The target is a sigma factor from Gammaproteobacteria, or possibly one domain of it: MVLELLEDIARLLEGLKPEVRKVFLMVQCDWLTYKLITKQMGISLRSVERYVAEALYYCSVLRYGANE

The starting binder is an antibody Fv: VH: QVQLVQSGGEVKKPGASVKVSCKASGYNRSKGSISWVRQAPGQGLEWMGWIALITGITNYEQKFQGRVTMTTDTSTGTAYMELRSLTSDDTAVYYCARGIKYDDGGQTGMYLAVWGQGTTVTVSS VL: DIQLTQSPDSLAVSLGERATINCKSSQSLFDDYTGYNDLAWYQQKPGQPPKLLIYWGSRLASGVPDRFSGSGSGTDFTLTISSLQAEDVAVYYCQQDYSVPATFGGGTKVDIK

Predicted starting complex, target first:
Amino acid sequence: MVLELLEDIARLLEGLKPEVRKVFLMVQCDWLTYKLITKQMGISLRSVERYVAEALYYCSVLRYGANE
Amino acid sequence: QVQLVQSGGEVKKPGASVKVSCKASGYNRSKGSISWVRQAPGQGLEWMGWIALITGITNYEQKFQGRVTMTTDTSTGTAYMELRSLTSDDTAVYYCARGIKYDDGGQTGMYLAVWGQGTTVTVSS
Amino acid sequence: DIQLTQSPDSLAVSLGERATINCKSSQSLFDDYTGYNDLAWYQQKPGQPPKLLIYWGSRLASGVPDRFSGSGSGTDFTLTISSLQAEDVAVYYCQQDYSVPATFGGGTKVDIK
Repeated sequence: MVLELLEDIARLLEGLKPEVRKVFLMVQCDWLTYKLITKQMGISLRSVERYVAEALYYCSVLRYGANE
Repeated sequence: QVQLVQSGGEVKKPGASVKVSCKASGYNRSKGSISWVRQAPGQGLEWMGWIALITGITNYEQKFQGRVTMTTDTSTGTAYMELRSLTSDDTAVYYCARGIKYDDGGQTGMYLAVWGQGTTVTVSS
Repeated sequence: DIQLTQSPDSLAVSLGERATINCKSSQSLFDDYTGYNDLAWYQQKPGQPPKLLIYWGSRLASGVPDRFSGSGSGTDFTLTISSLQAEDVAVYYCQQDYSVPATFGGGTKVDIK
């Protein structure tokens, strides 16, 4: 049920930096490995992990920190 | 479960182009990536490249760089592979195959668990 | 690019006997991050697309009989069919997913002796 909203996730994630959002979409929607993402983006594995964690935290703030 | 259905076989002359379609149906049809693999008669499997379905990122084998274009139509769940400047060496069966994330929660490789039926392309003068 | 060399090119094995197929990689396929080897095995019967048998070097894909097993690590990998059945007559391919471009081995044809 909550997952049905994820098809519009790119619009909900507009508050993320473009590179963070792109990495998150590669992981969540394209199922790319972190290793492949490091090569595609020219960033370290630690950066991929950090970007994914940042996106997940942002999503948690949207869920719990929104109005009400 | 996902099924991949490819466009029909084609006969082409040298110098022409071919565009093969691969339509995904079923659950999660718009996610993941599509790889294209070809097989010349009596020969082994040759990886051509892949395309990520949502982000559109492509990676082509160097041999095909400049001759191949892979695209997607996410609204229909269809991937396309166009191969240009055909020669008789391009006579093969062309497969699309979908990587499925085999996983209980960790990052894993993308392995080609679902294959299309193949599209025979014959290039003859 | 990572080259995969399969041996033998062809193999004849009596029904019920063990078949062993080797795949050697030009560089290690061990992924330090995941702890797995990025190697898969496929079976292909005439007129059919390939079928995934093994991934991560040793893990059975869904629906694959347990007479199939994968072993090895780093650069040397083995596909074993513990008791060959008639339906196992096929060509077998290894494939690495360690780096782009993904590459296949040259194939090993397995026949009944």

The site comprises a target loop, W31 to T33, its flanking helices and a few N-terminal residues. Binder residues carry the prefix HC or LC, for heavy or light chain, and target residues carry none; numbering is sequential along each chain. All structures and binding outcomes are computed predictions, not measurements.

The starting Fv serves as the first working design, and round one applies HC A52N/I57N and LC Y98D. The original residues have no assignable contacts, since this Fv cannot be placed reliably on the target. In the prediction, the edits appear to compromise binding. The variant's placement is also uncertain, so no contact explains the result.

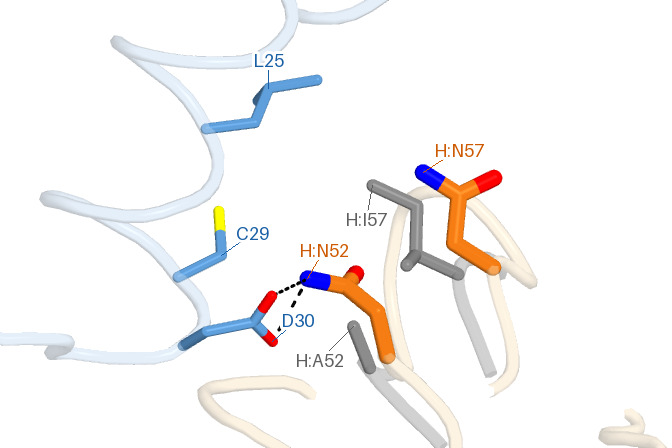
HC A52N/I57N near L25, C29 and D30, with the old binder laid onto the new pose; old side chains are gray, new ones orange and target residues blue. The close-ups each come from a single predicted structure, whose polar contacts are dashed; the description keeps to bonds found in a majority of the models.

Round two tries HC N28Y/A52H and LC Y98K, again without known contacts for the old residues. Affinity is estimated to be lower than that of the working design. No dependable pose emerges, and the starting sequence stays.

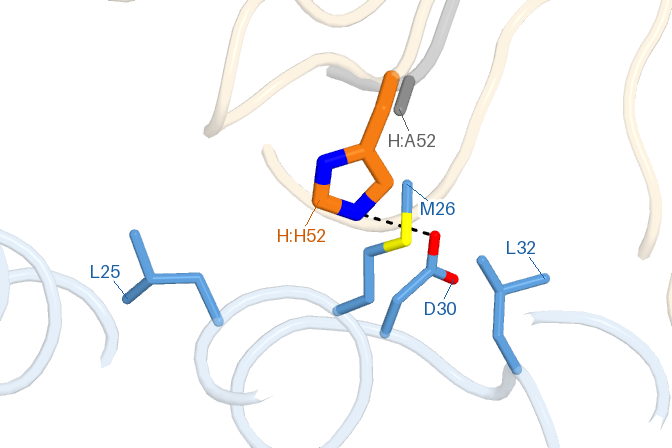
HC A52H near L25, M26, D30 and L32, with the old binder laid onto the new pose.

Round three introduces HC A52G/I57A/T108N into the same unplaced Fv. The edits make it a better predicted binder and are carried forward. A pose now resolves: HC G52 grazes D30, HC A57 rests against Q40, and HC N108 lies against W31 while hydrogen bonding to the backbone of V27 and L32. Smaller CDR-H2 residues may allow a closer approach while the new amide anchors CDR-H3, but their contributions cannot be separated.

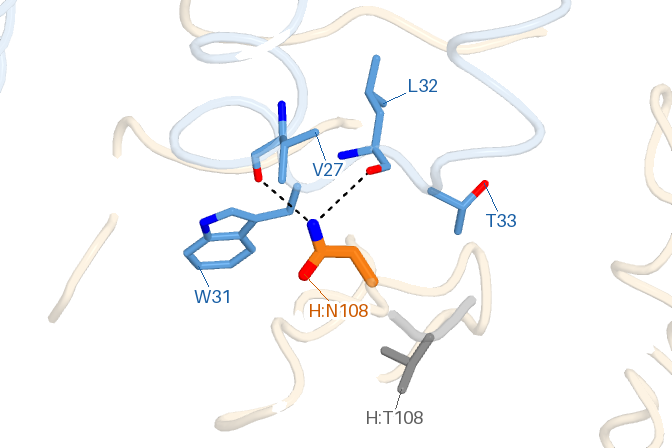
HC T108N with V27, W31, L32 and T33.

Round four combines HC I54L with LC D97G/V100I. HC I54 contacts L6 and C29 and bonds to D30 through its backbone, LC D97 skims T33, and LC V100 meets L36 and K39. The predicted consequence for complex formation is a loss. The pose becomes uncertain, perhaps because leucine lacks the β-branching that helps shape CDR-H2, though the LC edits could equally be responsible.

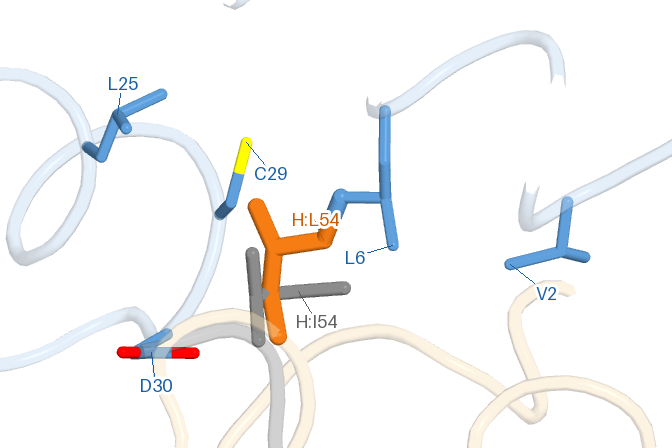
HC I54L with V2, L6, L25, C29 and D30.

Round five makes HC S33T/L53M/I54V. All three old residues hydrogen bond to D30 through their backbones, and HC I54 also touches L6 and C29. As modelled, the edits appear to boost binding, and they enter the working design. The D30 bonds persist and HC V54, still β-branched, keeps C29, while packing against V2, L6, L36 and K39 fades. The contacts do not account for the gain.

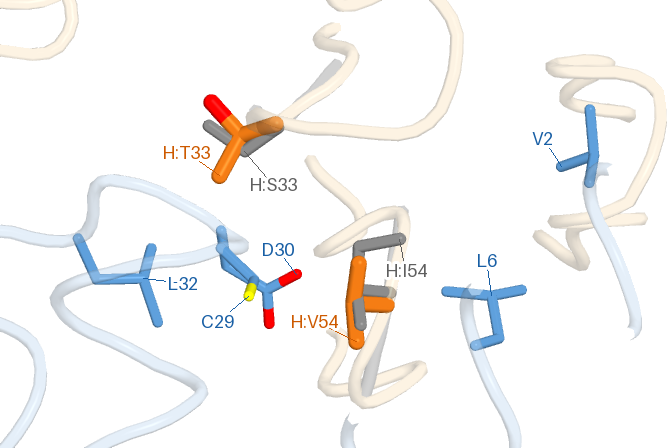
HC S33T/I54V with V2, L6, C29, D30 and L32.

Round six tests HC W50I/T55F/Q107Y. HC W50 covers L32 and Q40, HC T55 sits against L25 and M26 and bonds to D30 by both side chain and backbone, and HC Q107 brushes T33 and Y34. Estimated affinity falls far below that of the working design, and no reliable pose remains. Losing both a hydroxyl partner for D30 and a broad aromatic surface is a plausible cause.

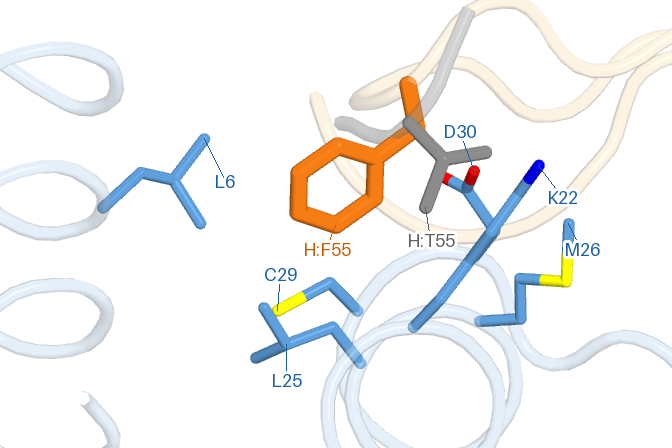
HC T55F with K22, L25, M26 and D30.

Round seven pairs HC R98G/K101Y with LC D97K. Both old HC residues lie against W31, whereas LC D97 has no persistent contact. The result is a poorer predicted binder than the working design. HC Y101 keeps W31, HC G98 loses it, and LC K97 just reaches T33 and L36. LC D31 loses its salt bridge to K35, and LC Y33 releases L45 and E49, suggesting that added positive charge may unsettle the region around K35.

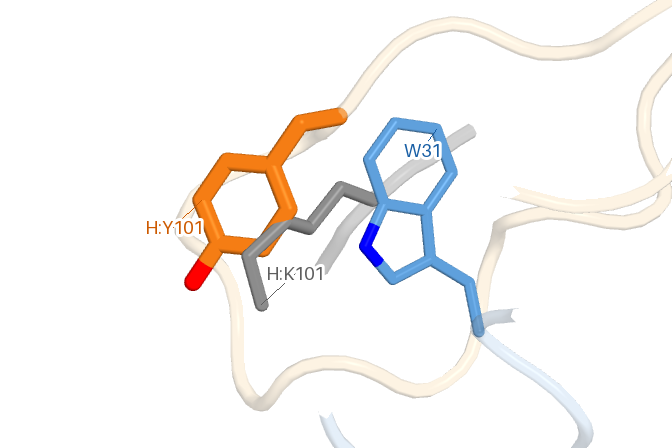
HC K101Y with W31.

Round eight applies HC G32D and LC D38K/D97V. HC G32 shares a backbone hydrogen bond with C29, LC D38 forms a salt bridge with K35, and LC D97 remains unengaged. The computed effect on complex formation is a large loss, with no trustworthy pose. Repulsion is a likely reason, since the edits would put an acid near D30 and a lysine beside K35.

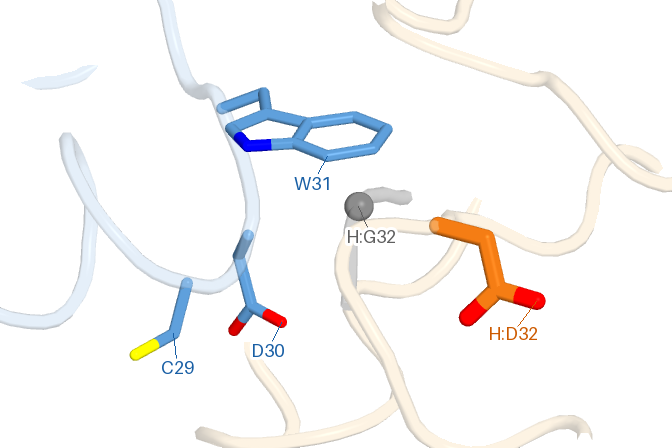
HC G32D with C29, D30 and W31.

Round nine introduces HC G99N/K101R and LC V100E. HC G99 grazes W31, HC K101 rests on it, and LC V100 only brushes L36. The edits are predicted to strengthen binding and are retained. HC N99 and HC R101 both lie against W31, the former bonding to its backbone and the latter to the backbone and side chain of Q28. LC E100 settles against L36, and HC N108 regains a bond to the L32 backbone. This richer network around W31 probably contributes.

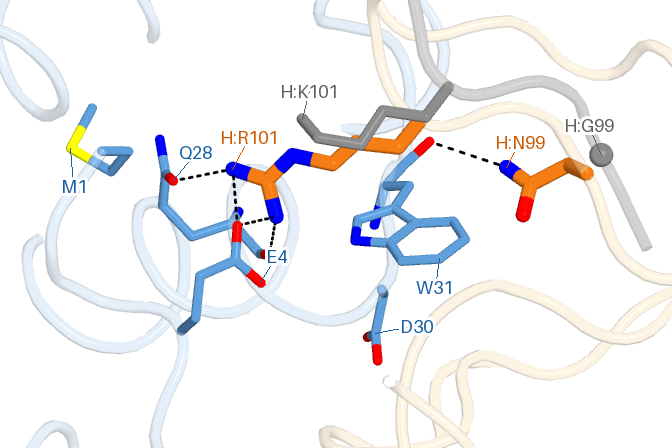
HC G99N/K101R with E4, Q28, D30 and W31.

Round ten makes HC G32R/R101W/G109L. HC G32 bonds to the C29 backbone, HC R101 holds Q28 and W31, and HC G109 lightly touches W31 and T33. Affinity is estimated to be far lower than that of the working design. The variant cannot be placed with confidence; bulk replacing two glycines may crowd the site, and tryptophan is unlikely to reproduce arginine's bonds.

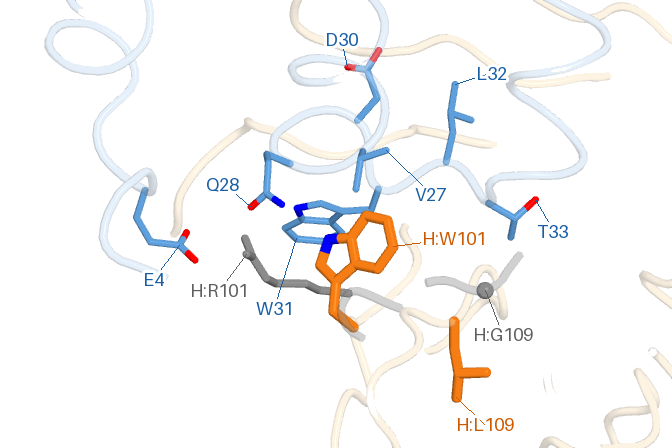
HC R101W/G109L near Q28, W31 and T33, with the variant laid onto the earlier pose.

Round eleven tries HC N28G/T33S/G109N. HC N28 contacts W31, HC T33 bonds to the D30 backbone and meets L32, and HC G109 skims W31 and T33. The edits yield a roughly equivalent predicted binder and are not adopted. HC S33 keeps the D30 bonds, suggesting that either hydroxyl residue serves, and HC N109 stays peripheral. HC G28 leaves W31 and HC R101 loses its bond to the Q28 backbone, while packing against L32 passes to HC N108.

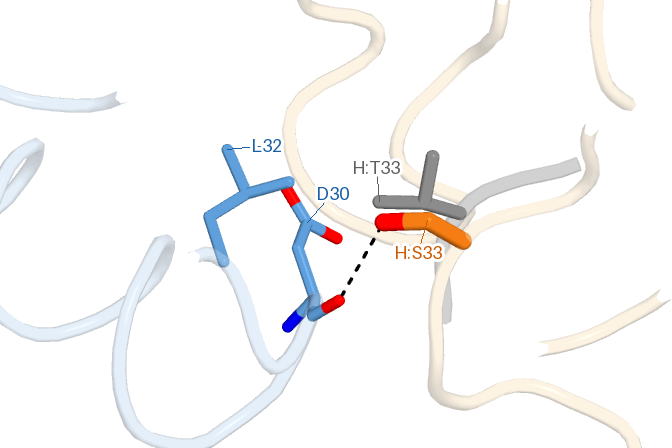
HC T33S with D30 and L32.

Round twelve tests HC W50M/T55K/R101Y. HC W50 spans L32, L36 and Q40, HC T55 engages L25, M26 and D30, and HC R101 holds Q28 and W31. For complex formation, the prediction is a large loss. HC M50 scarcely reaches L32 and Q40, HC K55 lacks the side-chain bond to D30, and HC Y101 misses the Q28 backbone. A complementary charge apparently does not replace threonine's short, well-placed hydroxyl, although all three edits may contribute.

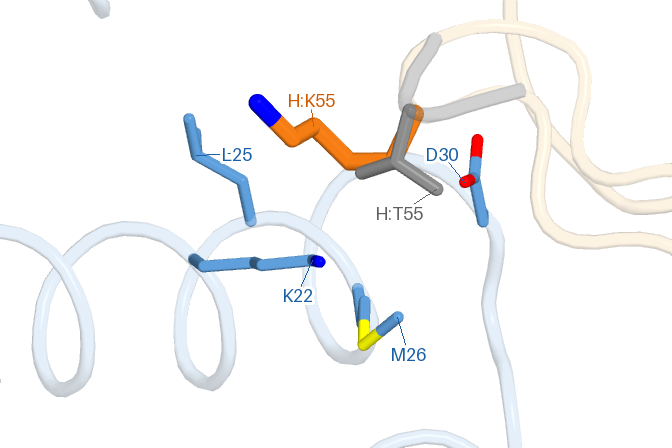
HC T55K with K22, L25, M26 and D30.

Round thirteen applies HC Y27H/A57L/N108D. HC Y27 has no stable contact, HC A57 grazes M26 and Q40, and HC N108 bonds to the V27 and L32 backbone beside W31. In the model, the edits appear to weaken binding. HC L57 packs more fully, but HC D108 keeps only W31, HC T33 leaves L32, and HC T58 loses its bond to Q40. Aspartate's inability to donate hydrogen bonds to backbone carbonyls may be part of the reason.

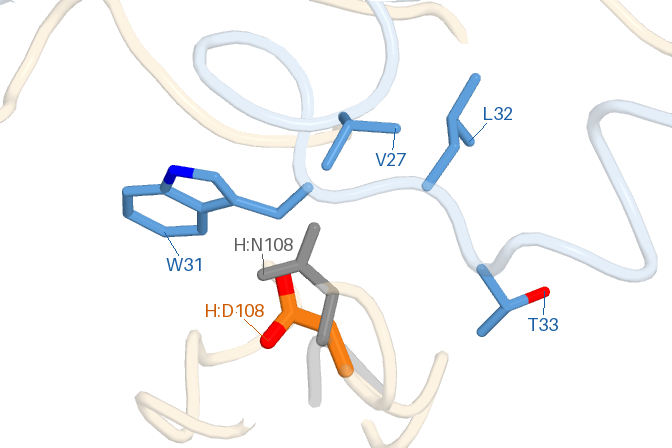
HC N108D with V27, W31, L32 and T33.

Round fourteen makes HC N28D/T55D/T58Y. HC N28 touches W31, HC T55 bonds to D30 alongside L25 and M26, and the HC T58 backbone bonds to Q40. The estimated affinity is far below that of the working design. The W31 and Q40 contacts survive, and HC D55 gains a salt bridge to K22 but sits close to D30. Repulsion between these acids may explain why HC T33 also lets go of D30 and L32.

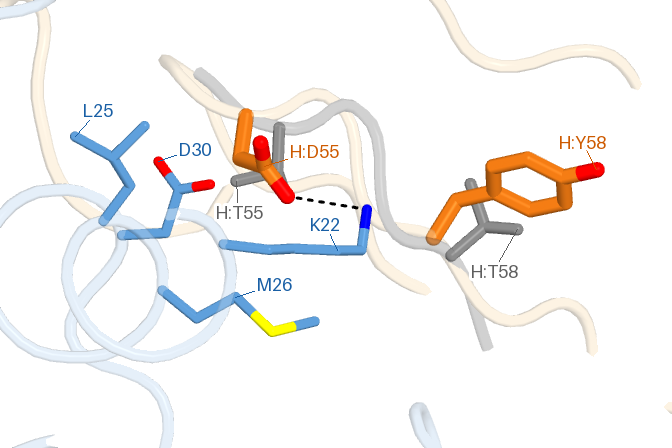
HC T55D/T58Y with K22, L25, M26 and D30.

Round fifteen introduces HC G32E/G52L/Y102L. HC G32 bonds to the C29 backbone, HC G52 brushes D30, and HC Y102 has no lasting contact. The edits produce a much poorer predicted binder than the working design, without a credible pose. Both glycines probably occupy spaces too tight for large side chains.

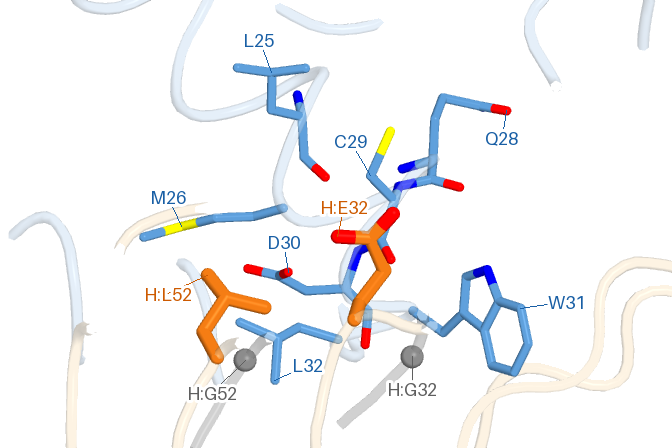
HC G32E/G52L near C29, D30, W31 and L32, with the variant laid onto the earlier pose.

The best design is therefore that of round nine, carrying HC S33T/A52G/L53M/I54V/I57A/G99N/K101R/T108N and LC V100E. Its interface is confidently modelled, and it is predicted to bind far better than the start. Its sequence is: VH: QVQLVQSGGEVKKPGASVKVSCKASGYNRSKGTISWVRQAPGQGLEWMGWIGMVTGATNYEQKFQGRVTMTTDTSTGTAYMELRSLTSDDTAVYYCARNIRYDDGGQNGMYLAVWGQGTTVTVSS VL: DIQLTQSPDSLAVSLGERATINCKSSQSLFDDYTGYNDLAWYQQKPGQPPKLLIYWGSRLASGVPDRFSGSGSGTDFTLTISSLQAEDVAVYYCQQDYSEPATFGGGTKVDIK

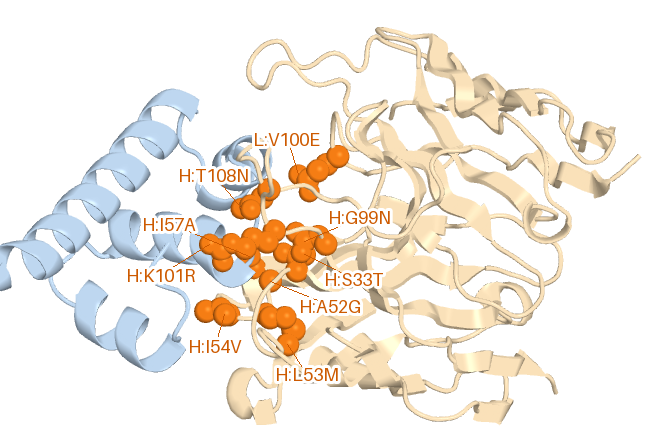
The final complex, with the target pale blue, the binder pale orange and side chains that differ from the start as orange spheres.

The predictions favor a binder that surrounds D30 and W31 and hydrogen bonds to the neighbouring target backbone, although no edit is tested alone. D30 is met by the CDR-H2 backbone and by small hydroxyl residues at HC 33 and HC 55. Around W31, the preferred residues are hydrogen-bond donors, HC N99, HC R101 and HC N108, with HC R98 adding packing. A broad aromatic at HC 50 and a β-branched residue at HC 54 cover nonpolar surface, while acids at LC 31 and LC 38 pair with K35. The predictions also favor keeping glycine at HC 32 and HC 52, and avoiding charge or bulk at HC 55, aromatics at HC 101, an acid at HC 108 and positive charge near K35.